Recognition of a Chromobacterium DUF4115 protein by an antibody Fv

A phenylalanine on a glycine-rich loop marks this site on the DUF4115 domain-containing protein from Chromobacterium. The binder is an antibody Fv, with its heavy chain (HC) and light chain (LC) each numbered sequentially. Residues without a chain label belong to the target.

Target sequence: MDIGEGSAQILVKRDAGMVGSACDTRIYVNGKLRALLGAGEVVRLRSNPGSVVIGAEPNGAFCGGNLKEVAGVAGAEQEARFRVLIDQSASMSVVQTATD

Starting binder: VH: QITLKESGPTLVKPTQTLTLTCSFSGFSLTTTSVGVGWIRQPPGKALEWLALINYNDGPLHTTSLKTRLTISKDTSKNQVVLTMTNMDPVDTATYYCARDYDGLDESDDDKNIWGQGTTVTVSS VL: ELVLTQPPSVSAAPGQKVTISCSGSSSKVEDSKFSWYQQLPGTAPKLLIYDDNKRDSGIPDRFSGSKSGTSATLGITGLQTGDEADYYCGTFDFSGQEWVFGGGTELTVL

Backbone model:
Amino acid sequence: MDIGEGSAQILVKRDAGMVGSACDTRIYVNGKLRALLGAGEVVRLRSNPGSVVIGAEPNGAFCGGNLKEVAGVAGAEQEARFRVLIDQSASMSVVQTATD
Amino acid sequence: QITLKESGPTLVKPTQTLTLTCSFSGFSLTTTSVGVGWIRQPPGKALEWLALINYNDGPLHTTSLKTRLTISKDTSKNQVVLTMTNMDPVDTATYYCARDYDGLDESDDDKNIWGQGTTVTVSS
Amino acid sequence: ELVLTQPPSVSAAPGQKVTISCSGSSSKVEDSKFSWYQQLPGTAPKLLIYDDNKRDSGIPDRFSGSKSGTSATLGITGLQTGDEADYYCGTFDFSGQEWVFGGGTELTVL
């Protein structure tokens, strides 16, 4: 994990579940690979405050898939939260979420 | 140096349960992003992916054999175990285990390292 | 139930270029990444290309990969007799939650 630098704190959580369960997800912050995230895992990263792009992409030679991205905002005072989802059609996405 | 080696019986009878062990060195399944998969190849035929387990457990199995396959790990022994029930002569194949890995550095070496394989014959 | 279709065989002379195709049976492969494997006679497979077009460590640049729509292509230039092997494509089937290999292509260098 590359936590990064800056005053904004970013939380990324990957949903737990059987879909993609043996495959890690690459987590990008502004196009830079920062973490590898397994099902149900959470990581806390840093960035400069302001606009941010969070990317998610399946990891591994047996797990390839396209990068999915979401634009969000990372503030200096409140942790910005993002969630990697796998929907009922087994499609991966990433979204910014409220607290909890 | 990373190595993987498959071991287990080379001959089983129909209906028996096959248990194969992948013993590896040079890496640990406690490391984030590391997984071990199983692939088989019947003589003269194509590769068939069977199962994958990673550091976070989370096993995946090929749909056609899901009810017959169990994959498990023993991280303290650096081993991954594949169990396949109700063996049939069509399951005769070379069975490979392979490490699946992609670190934080996209230029990391050796994304995929295979064992040499073990041949299992299913006959009465 | 994803099927990856490869030609059963291809051939070319030493020094020439060859391409090997891999066609997916589902439009969902547009959202996945392809890998390519070389299997020399009597050996375990070896990863050549991952993420559609990235070479694994130690793979010479005369091996290349590309993807268009639901199809992937392995290119090999400057063919050598040591390139005679079976070549497999593979990708992840998100709906089946499994890796799928193609049927394989036997390359002959004549």

That phenylalanine, Phe62, reaches between the two chains. The HC also covers Ala22, Asp24 and much of the stretch from Leu33 to Glu41, while the LC follows the loop to Asn66. All structures and effects on binding described here come from computation, not experiment. Each variant is made from, and compared with, the best design so far, called the incumbent, and only mutations that improve on it are carried forward.

1. The binder is changed by LC Ser32Met, at a CDR-L1 serine that only grazes Gly64, Gly65 and Asn66. What follows for predicted binding is impairment. The variant cannot be placed on the target with confidence, so its contacts are unknown. A long side chain may be hard to accommodate so near the loop's backbone.

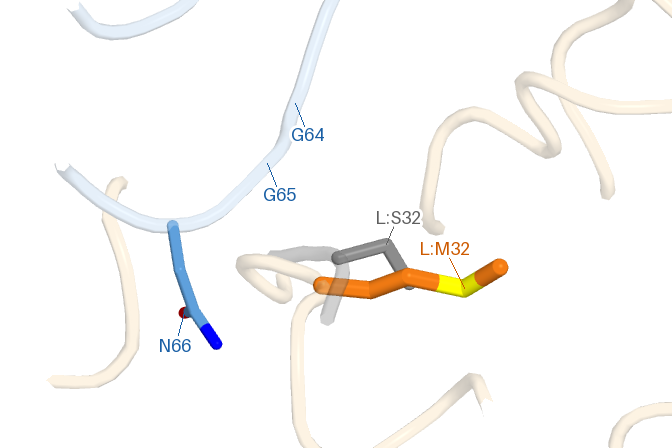
LC Ser32Met, with the old side chain in gray, the new one in orange, and target Gly64, Gly65 and Asn66 in blue. Each close-up shows one of several predicted models, with close polar atoms joined by dashes; the discussion ignores those that don't recur across predictions.

2. LC Asp31Tyr and LC Ser32Tyr replace an aspartate that shares a backbone hydrogen bond with Asn66, and the same lightly engaged serine. Given both, the binder is predicted to bind worse. No reliable model of the complex emerges. Adjacent rings may crowd the target loop, though this variant cannot separate their effects.

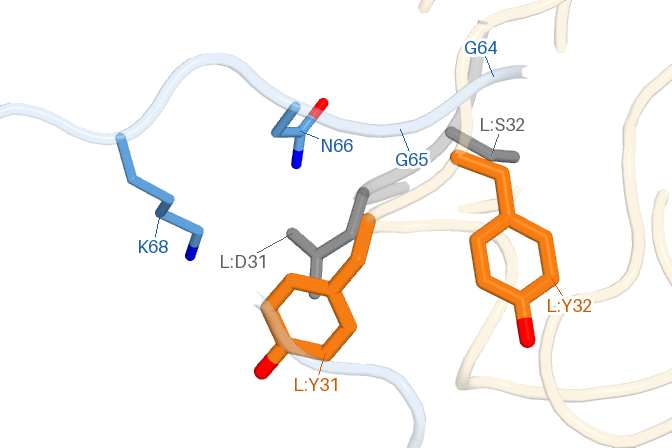
LC Asp31Tyr and LC Ser32Tyr with target Gly64, Gly65, Asn66 and Lys68.

3. HC Asn112Tyr alters a CDR-H3 residue that rests against Ala61. Computation places it level with the incumbent. Tyrosine keeps that contact, while HC Asn54 gains a hydrogen bond to Asp24 and LC Phe92 meets Gly64. The position seems to have room for a ring but little use for one.

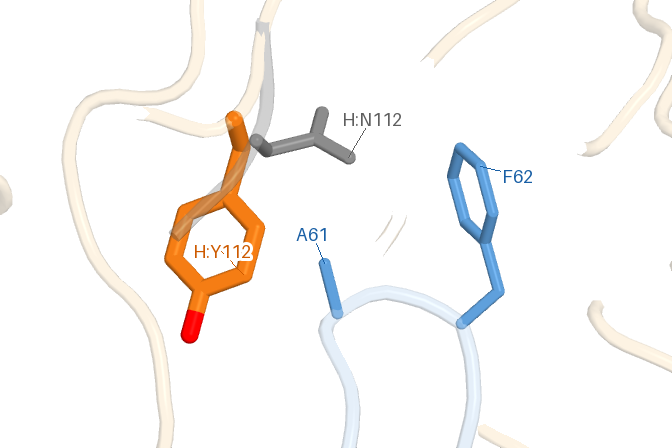
HC Asn112Tyr beside target Ala61 and Phe62.

4. LC Trp99Val shrinks a CDR-L3 residue that lies against Ala61, Phe62 and Cys63. In silico, it should raise affinity, and the variant becomes the incumbent. Valine touches only Phe62, which loses contact with HC Trp49 and HC Leu52. In exchange, LC Ser35 and the backbone of LC Lys33 hydrogen-bond to the backbones of Ala61 and Gly64, respectively, and HC Ser33 packs against Asp24. Removing the bulky indole plausibly lets the target loop settle toward the LC.

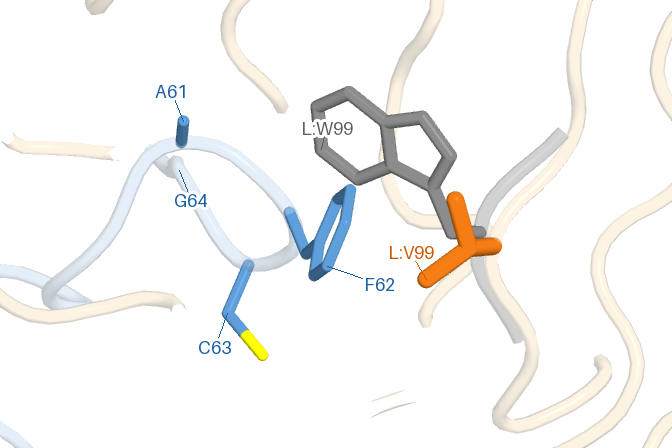
LC Trp99Val with target Ala61, Phe62, Cys63 and Gly64.

5. HC Leu60Phe enlarges a CDR-H2 residue in contact with Ala22. The binder bearing it underperforms the incumbent in prediction. The ring touches Ser21 as well as Ala22, and LC Tyr37 reaches Phe62, but HC Gly58 loses its backbone hydrogen bonds to Ser21 and Ala22, and HC Asn54 its packing against Ala22. The added bulk appears to disturb a close fit.

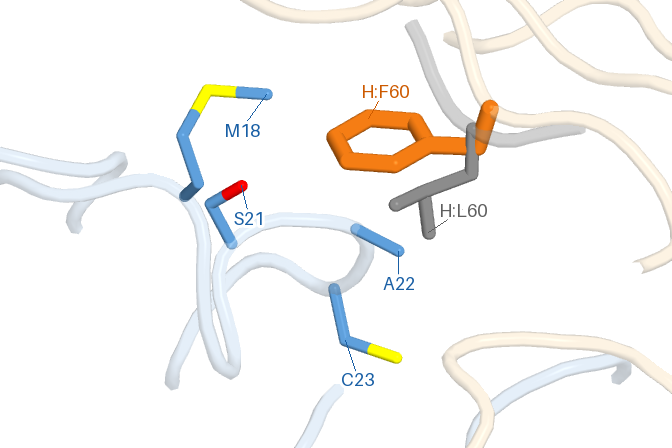
HC Leu60Phe near target Met18, Ser21, Ala22 and Cys23.

6. The binder is changed by HC Leu52Val, at another CDR-H2 leucine touching Ala22. The predicted result is a severe impairment of binding. No dependable pose is found. Valine is shorter and branches nearer the backbone, so it may leave a gap where leucine supports the target.

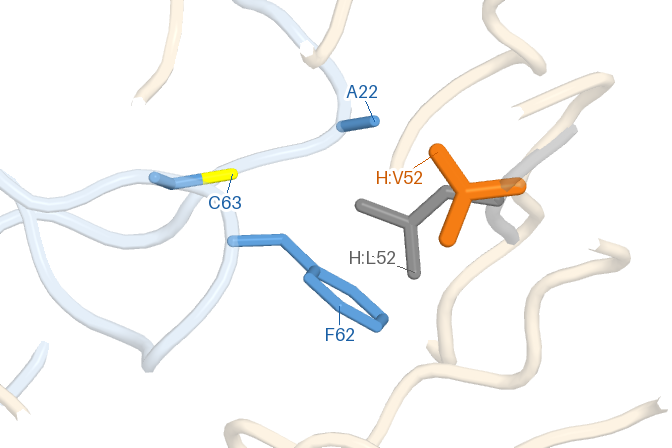
HC Leu52Val with target Ala22, Phe62 and Cys63.

7. LC Thr91Met lengthens a CDR-L3 residue that scarcely reaches Phe62. With this mutation, the binder is expected to bind no differently. Methionine remains just as marginal. Elsewhere, LC Ser32 gains a hydrogen bond to the Gly64 backbone and HC Tyr55 loses one to Asp24. The extra length probably adds no useful contact surface.

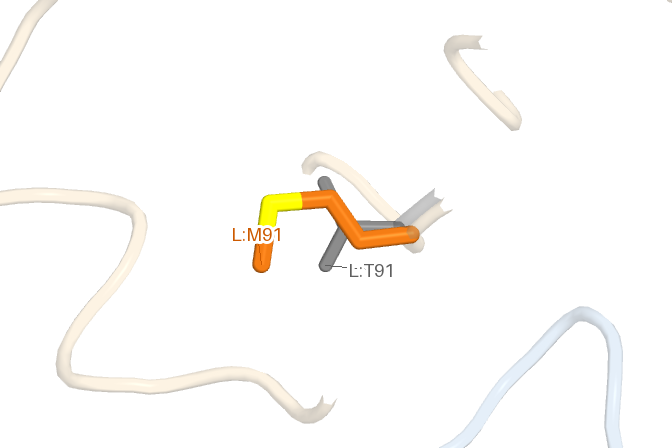
LC Thr91Met, with no target residue close enough to be drawn.

8. HC Gly35Lys puts a charged side chain at a CDR-H1 position with no steady target contact. The calculation ranks it above the incumbent, which it replaces. Lysine forms a salt bridge with Asp24, hydrogen-bonds to the Asn59 backbone and lies against Cys63. HC Leu52 and LC Tyr37 close on Phe62, although HC Ser33 and HC Tyr55 give up contacts with Asp24, and HC Thr32 leaves Leu36. Lysine probably suits this spot because it spans unused space and finds both a counter-charge and a backbone acceptor to offset the loss of water.

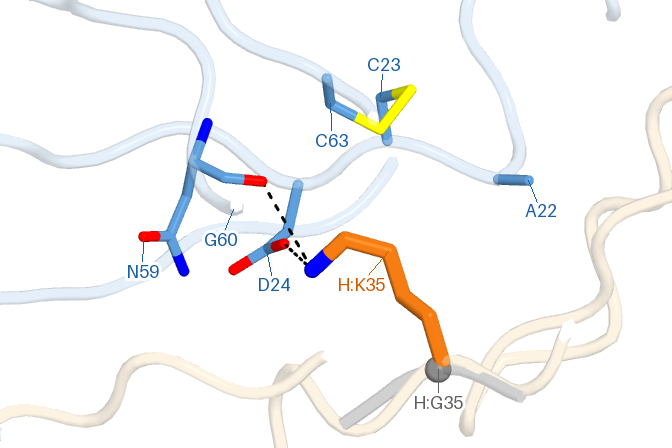
HC Gly35Lys among target residues including Asp24, Asn59 and Cys63.

9. LC Ser32Thr adds a methyl group to the serine bordering Gly64, Gly65 and Asn66. In silico, it should not alter affinity. Threonine skims the same residues, and the backbone hydrogen bond between LC Lys33 and Gly64 is lost. So modest an increase in size seems tolerable here.

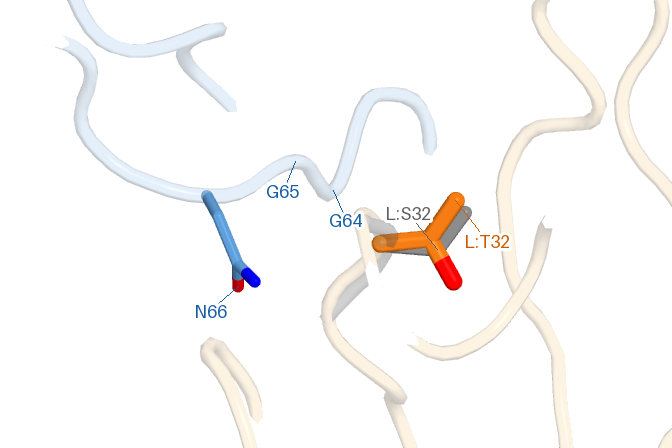
LC Ser32Thr beside target Gly64, Gly65 and Asn66.

10. HC Asn56Lys is paired with HC Asp100Tyr. The CDR-H2 asparagine hydrogen-bonds to the Ala39 backbone, while the CDR-H3 aspartate lies along Gly60 to Phe62 and hydrogen-bonds to the backbones of Ala61 and Phe62. In prediction, this variant falls far short of the incumbent. The pose shifts: HC Lys56 forms a salt bridge with Glu41, but HC Tyr100 retains only packing against Phe62, and HC Lys35 trades its Asp24, Asn59 and Cys63 contacts for a bond to the Ala22 backbone. Losing the aspartate's hold on the loop is a plausible cause, but the new lysine may contribute.

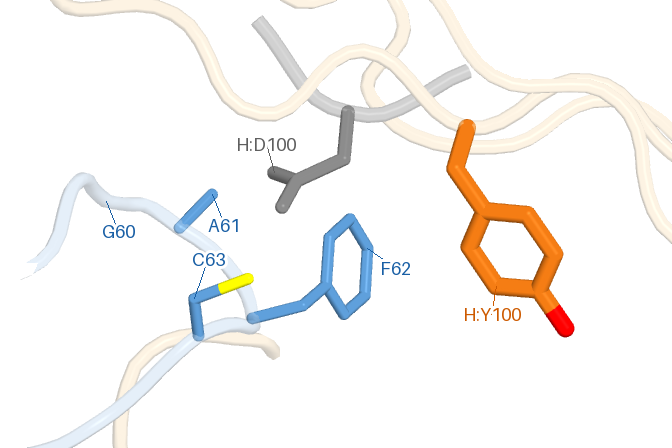
HC Asp100Tyr with target Gly60, Ala61, Phe62 and Cys63.

11. The binder is changed by LC Ser32Tyr alone, at the serine on the fringe of Gly64 to Asn66. Weaker predicted binding follows. Tyrosine hardly engages the loop either, and HC Thr32 regains Leu36, so the contacts do not explain the decline. Taken with methionine and threonine, the result suggests a preference for small residues.

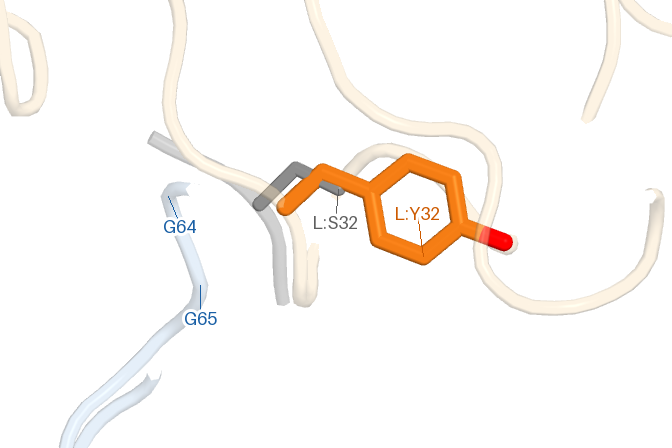
LC Ser32Tyr beside target Gly64 and Gly65.

12. HC Asn56Leu removes the amide that bonds to the Ala39 backbone. Given this mutation, the binder is predicted to bind about as well as before. Leucine rests against Gly38 and Glu41, and among other adjustments HC Tyr55 meets Asp24 while LC Ser35 loses its bond to Ala61. New packing may compensate for the lost hydrogen bonds.

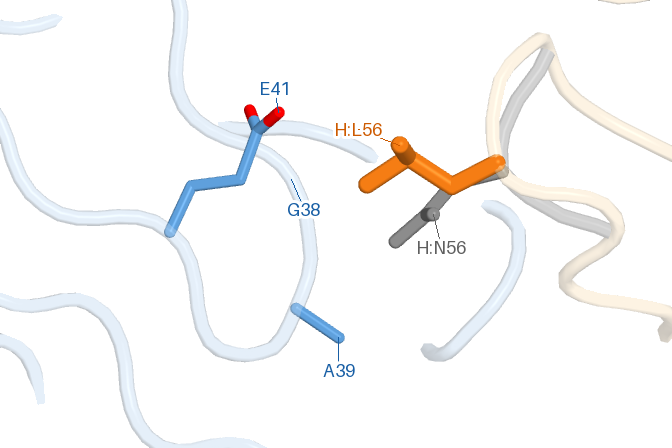
HC Asn56Leu with target Gly38, Ala39 and Glu41.

13. HC Ser33Gly comes with LC Phe94Trp. The CDR-H1 serine hydrogen-bonds to Asp24, and the CDR-L3 phenylalanine covers Pro58, Gly64 and Gly65. Computation places the pair above the incumbent, and both are carried forward. Tryptophan packs against Cys23 and Pro58 and hydrogen-bonds to the Gly64 backbone, where LC Ser32 also takes over from LC Lys33 as a bonding partner. Glycine only brushes Asp24 and Leu36, but neighboring HC Thr32 now meets Leu36. The indole NH offers a donor that phenylalanine lacks, and glycine may relax CDR-H1, yet neither mutation can be credited alone.

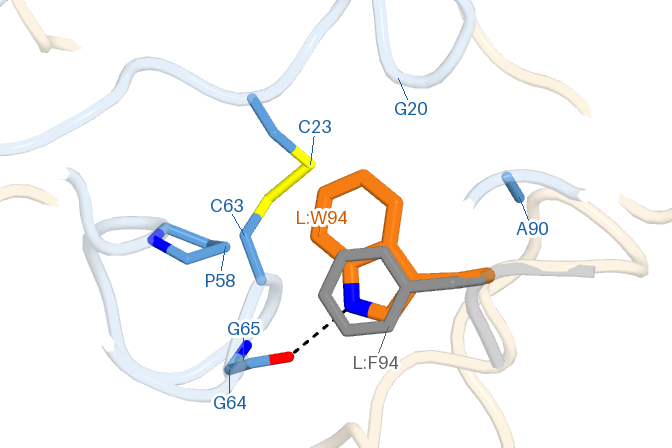
LC Phe94Trp among target residues including Cys23, Pro58 and Gly64.

14. HC Gly33Val and HC Asp100Phe replace the glycine near Asp24 and Leu36 and the aspartate that holds the backbone of Ala61 and Phe62. In silico, they should lower affinity sharply. The complex cannot be modelled with confidence. Phenylalanine cannot reproduce the aspartate's hydrogen bonds, and valine may crowd CDR-H1, so either could be responsible.

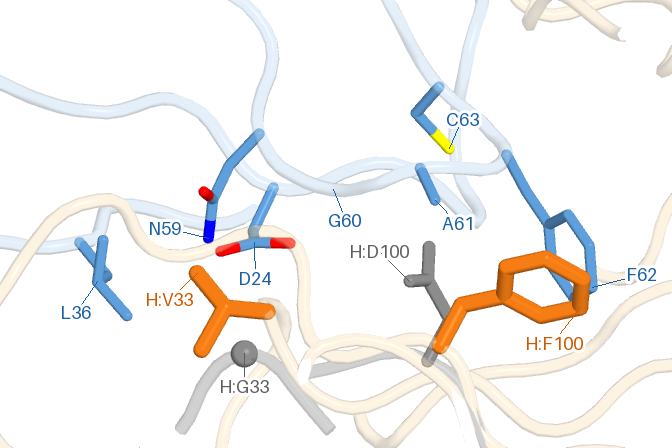
HC Asp100Phe and HC Gly33Val laid onto the earlier design's pose, with target Asp24, Leu36 and Asn59 to Cys63.

15. HC Leu104Ile alters a CDR-H3 residue lying across Met1 and the strand from Leu33 to Leu36. The binder bearing it is predicted to perform like the incumbent. Isoleucine touches the same residues, suggesting that this largely nonpolar patch is indifferent to where the side chain branches.

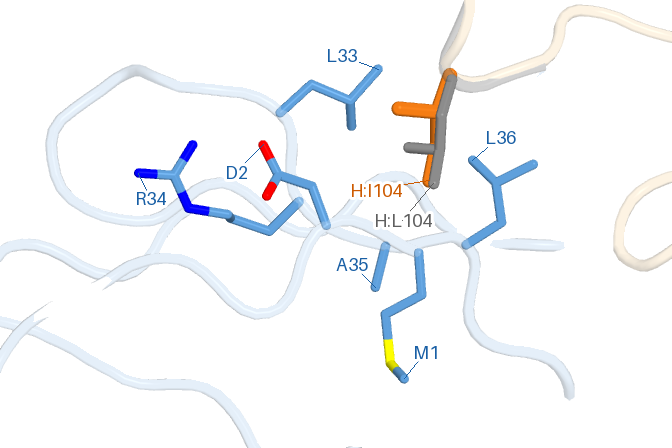
HC Leu104Ile with target Met1, Asp2 and Leu33 to Leu36.

16. The binder is changed by HC Asp100Glu and LC Trp94Gln, at the aspartate bonded to Ala61 and Phe62 and the tryptophan engaging Cys23, Pro58 and Gly64. A large loss of predicted binding follows. Glutamate preserves the aspartate's contacts, whereas glutamine only grazes Gly64, Gly65 and Ala90. LC Ser32 and LC Ser35 lose their bonds to the loop backbone, and HC Asn112 leaves Ala61. The missing ring is a likely cause, although the longer acid may also displace the loop.

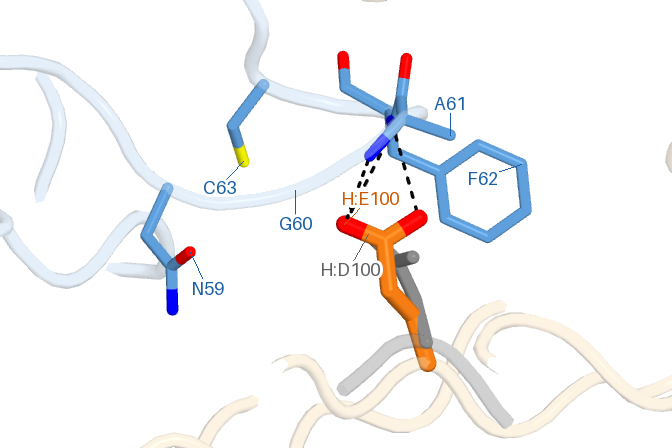
HC Asp100Glu beside the target loop from Asn59 to Cys63.

17. HC Asn56Arg replaces the asparagine bonded to the Ala39 backbone. So altered, the binder is expected to bind worse. Arginine keeps that bond, touches Gly38 and Glu41, and forms a salt bridge with Glu41, so the contacts do not account for the result. Ordering and desolvating a long, charged side chain may cost more than the bridge returns.

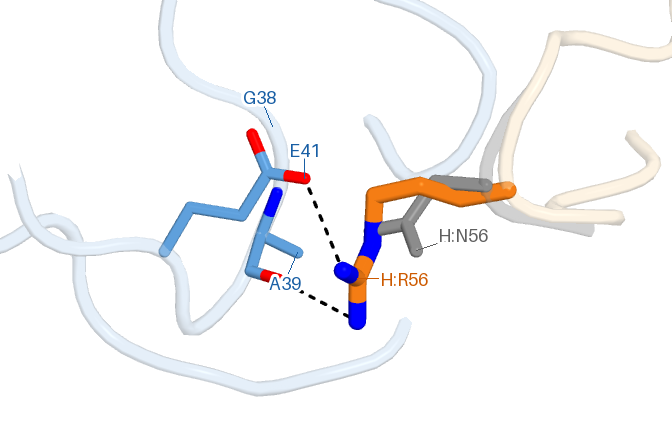
HC Asn56Arg with target Gly38, Ala39 and Glu41.

18. HC Tyr55Trp accompanies HC Leu104Tyr. The CDR-H2 tyrosine hydrogen-bonds to Glu41 and the Gly38 backbone, and the leucine covers Met1 and Leu33 to Leu36. This variant is computed to underperform the incumbent. HC Trp55 touches Asp24, Leu37, Gly38 and Glu41 but lacks the hydrogen bonds, while HC Tyr104 keeps the leucine's contacts and adds a bond to the Leu36 backbone. The lost polar contacts may outweigh these gains, though the two mutations are not separated.

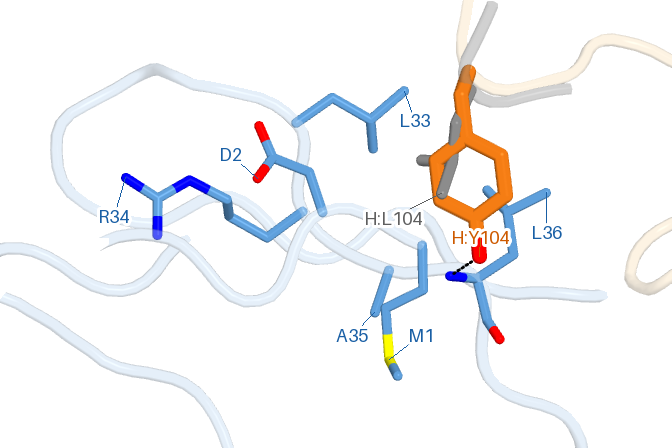
HC Leu104Tyr with target Met1, Asp2 and Leu33 to Leu36.

The best design overall is variant 13, which carries LC Trp99Val, HC Gly35Lys, HC Ser33Gly and LC Phe94Trp. Its interface is modelled with confidence, and it is predicted to bind far better than the starting binder.

Final binder: VH: QITLKESGPTLVKPTQTLTLTCSFSGFSLTTTGVKVGWIRQPPGKALEWLALINYNDGPLHTTSLKTRLTISKDTSKNQVVLTMTNMDPVDTATYYCARDYDGLDESDDDKNIWGQGTTVTVSS VL: ELVLTQPPSVSAAPGQKVTISCSGSSSKVEDSKFSWYQQLPGTAPKLLIYDDNKRDSGIPDRFSGSKSGTSATLGITGLQTGDEADYYCGTFDWSGQEVVFGGGTELTVL

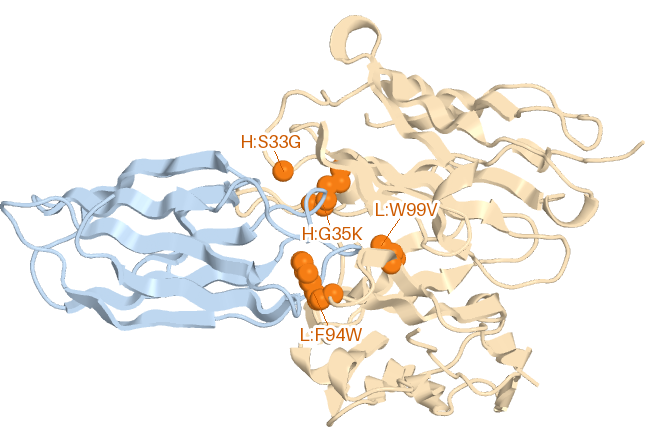
The whole final complex, with the target in pale blue, the binder in pale orange and side chains that differ from the start as orange spheres.

The predictions favor a binder that encloses Phe62 without crowding it. HC Leu52, HC Ala98, HC Trp114, LC Tyr37 and LC Phe92 line that pocket, and at LC 99 a compact valine is preferred to tryptophan. Around the ring, the target's small residues leave backbone open to hydrogen bonding, which HC Asp100, LC Ser32, LC Ser35 and LC Trp94 supply. Tryptophan at LC 94 is favored in company with glycine at HC 33.

Charge is favored where it fits closely, as with the lysine at HC 35 that reaches both Asp24 and the Asn59 backbone. Toward the rim, the models accept leucine or isoleucine at HC 104 and a neutral asparagine or leucine at HC 56, and the best design retains a hydrogen-bonding tyrosine at HC 55.

The predictions disfavor large residues at LC 32, phenylalanine at HC 60, shortening HC Leu52 to valine, and arginine at HC 56 despite its salt bridge. They also argue for keeping HC Asp100, since every variant that replaces it fares far worse, although always alongside a second mutation.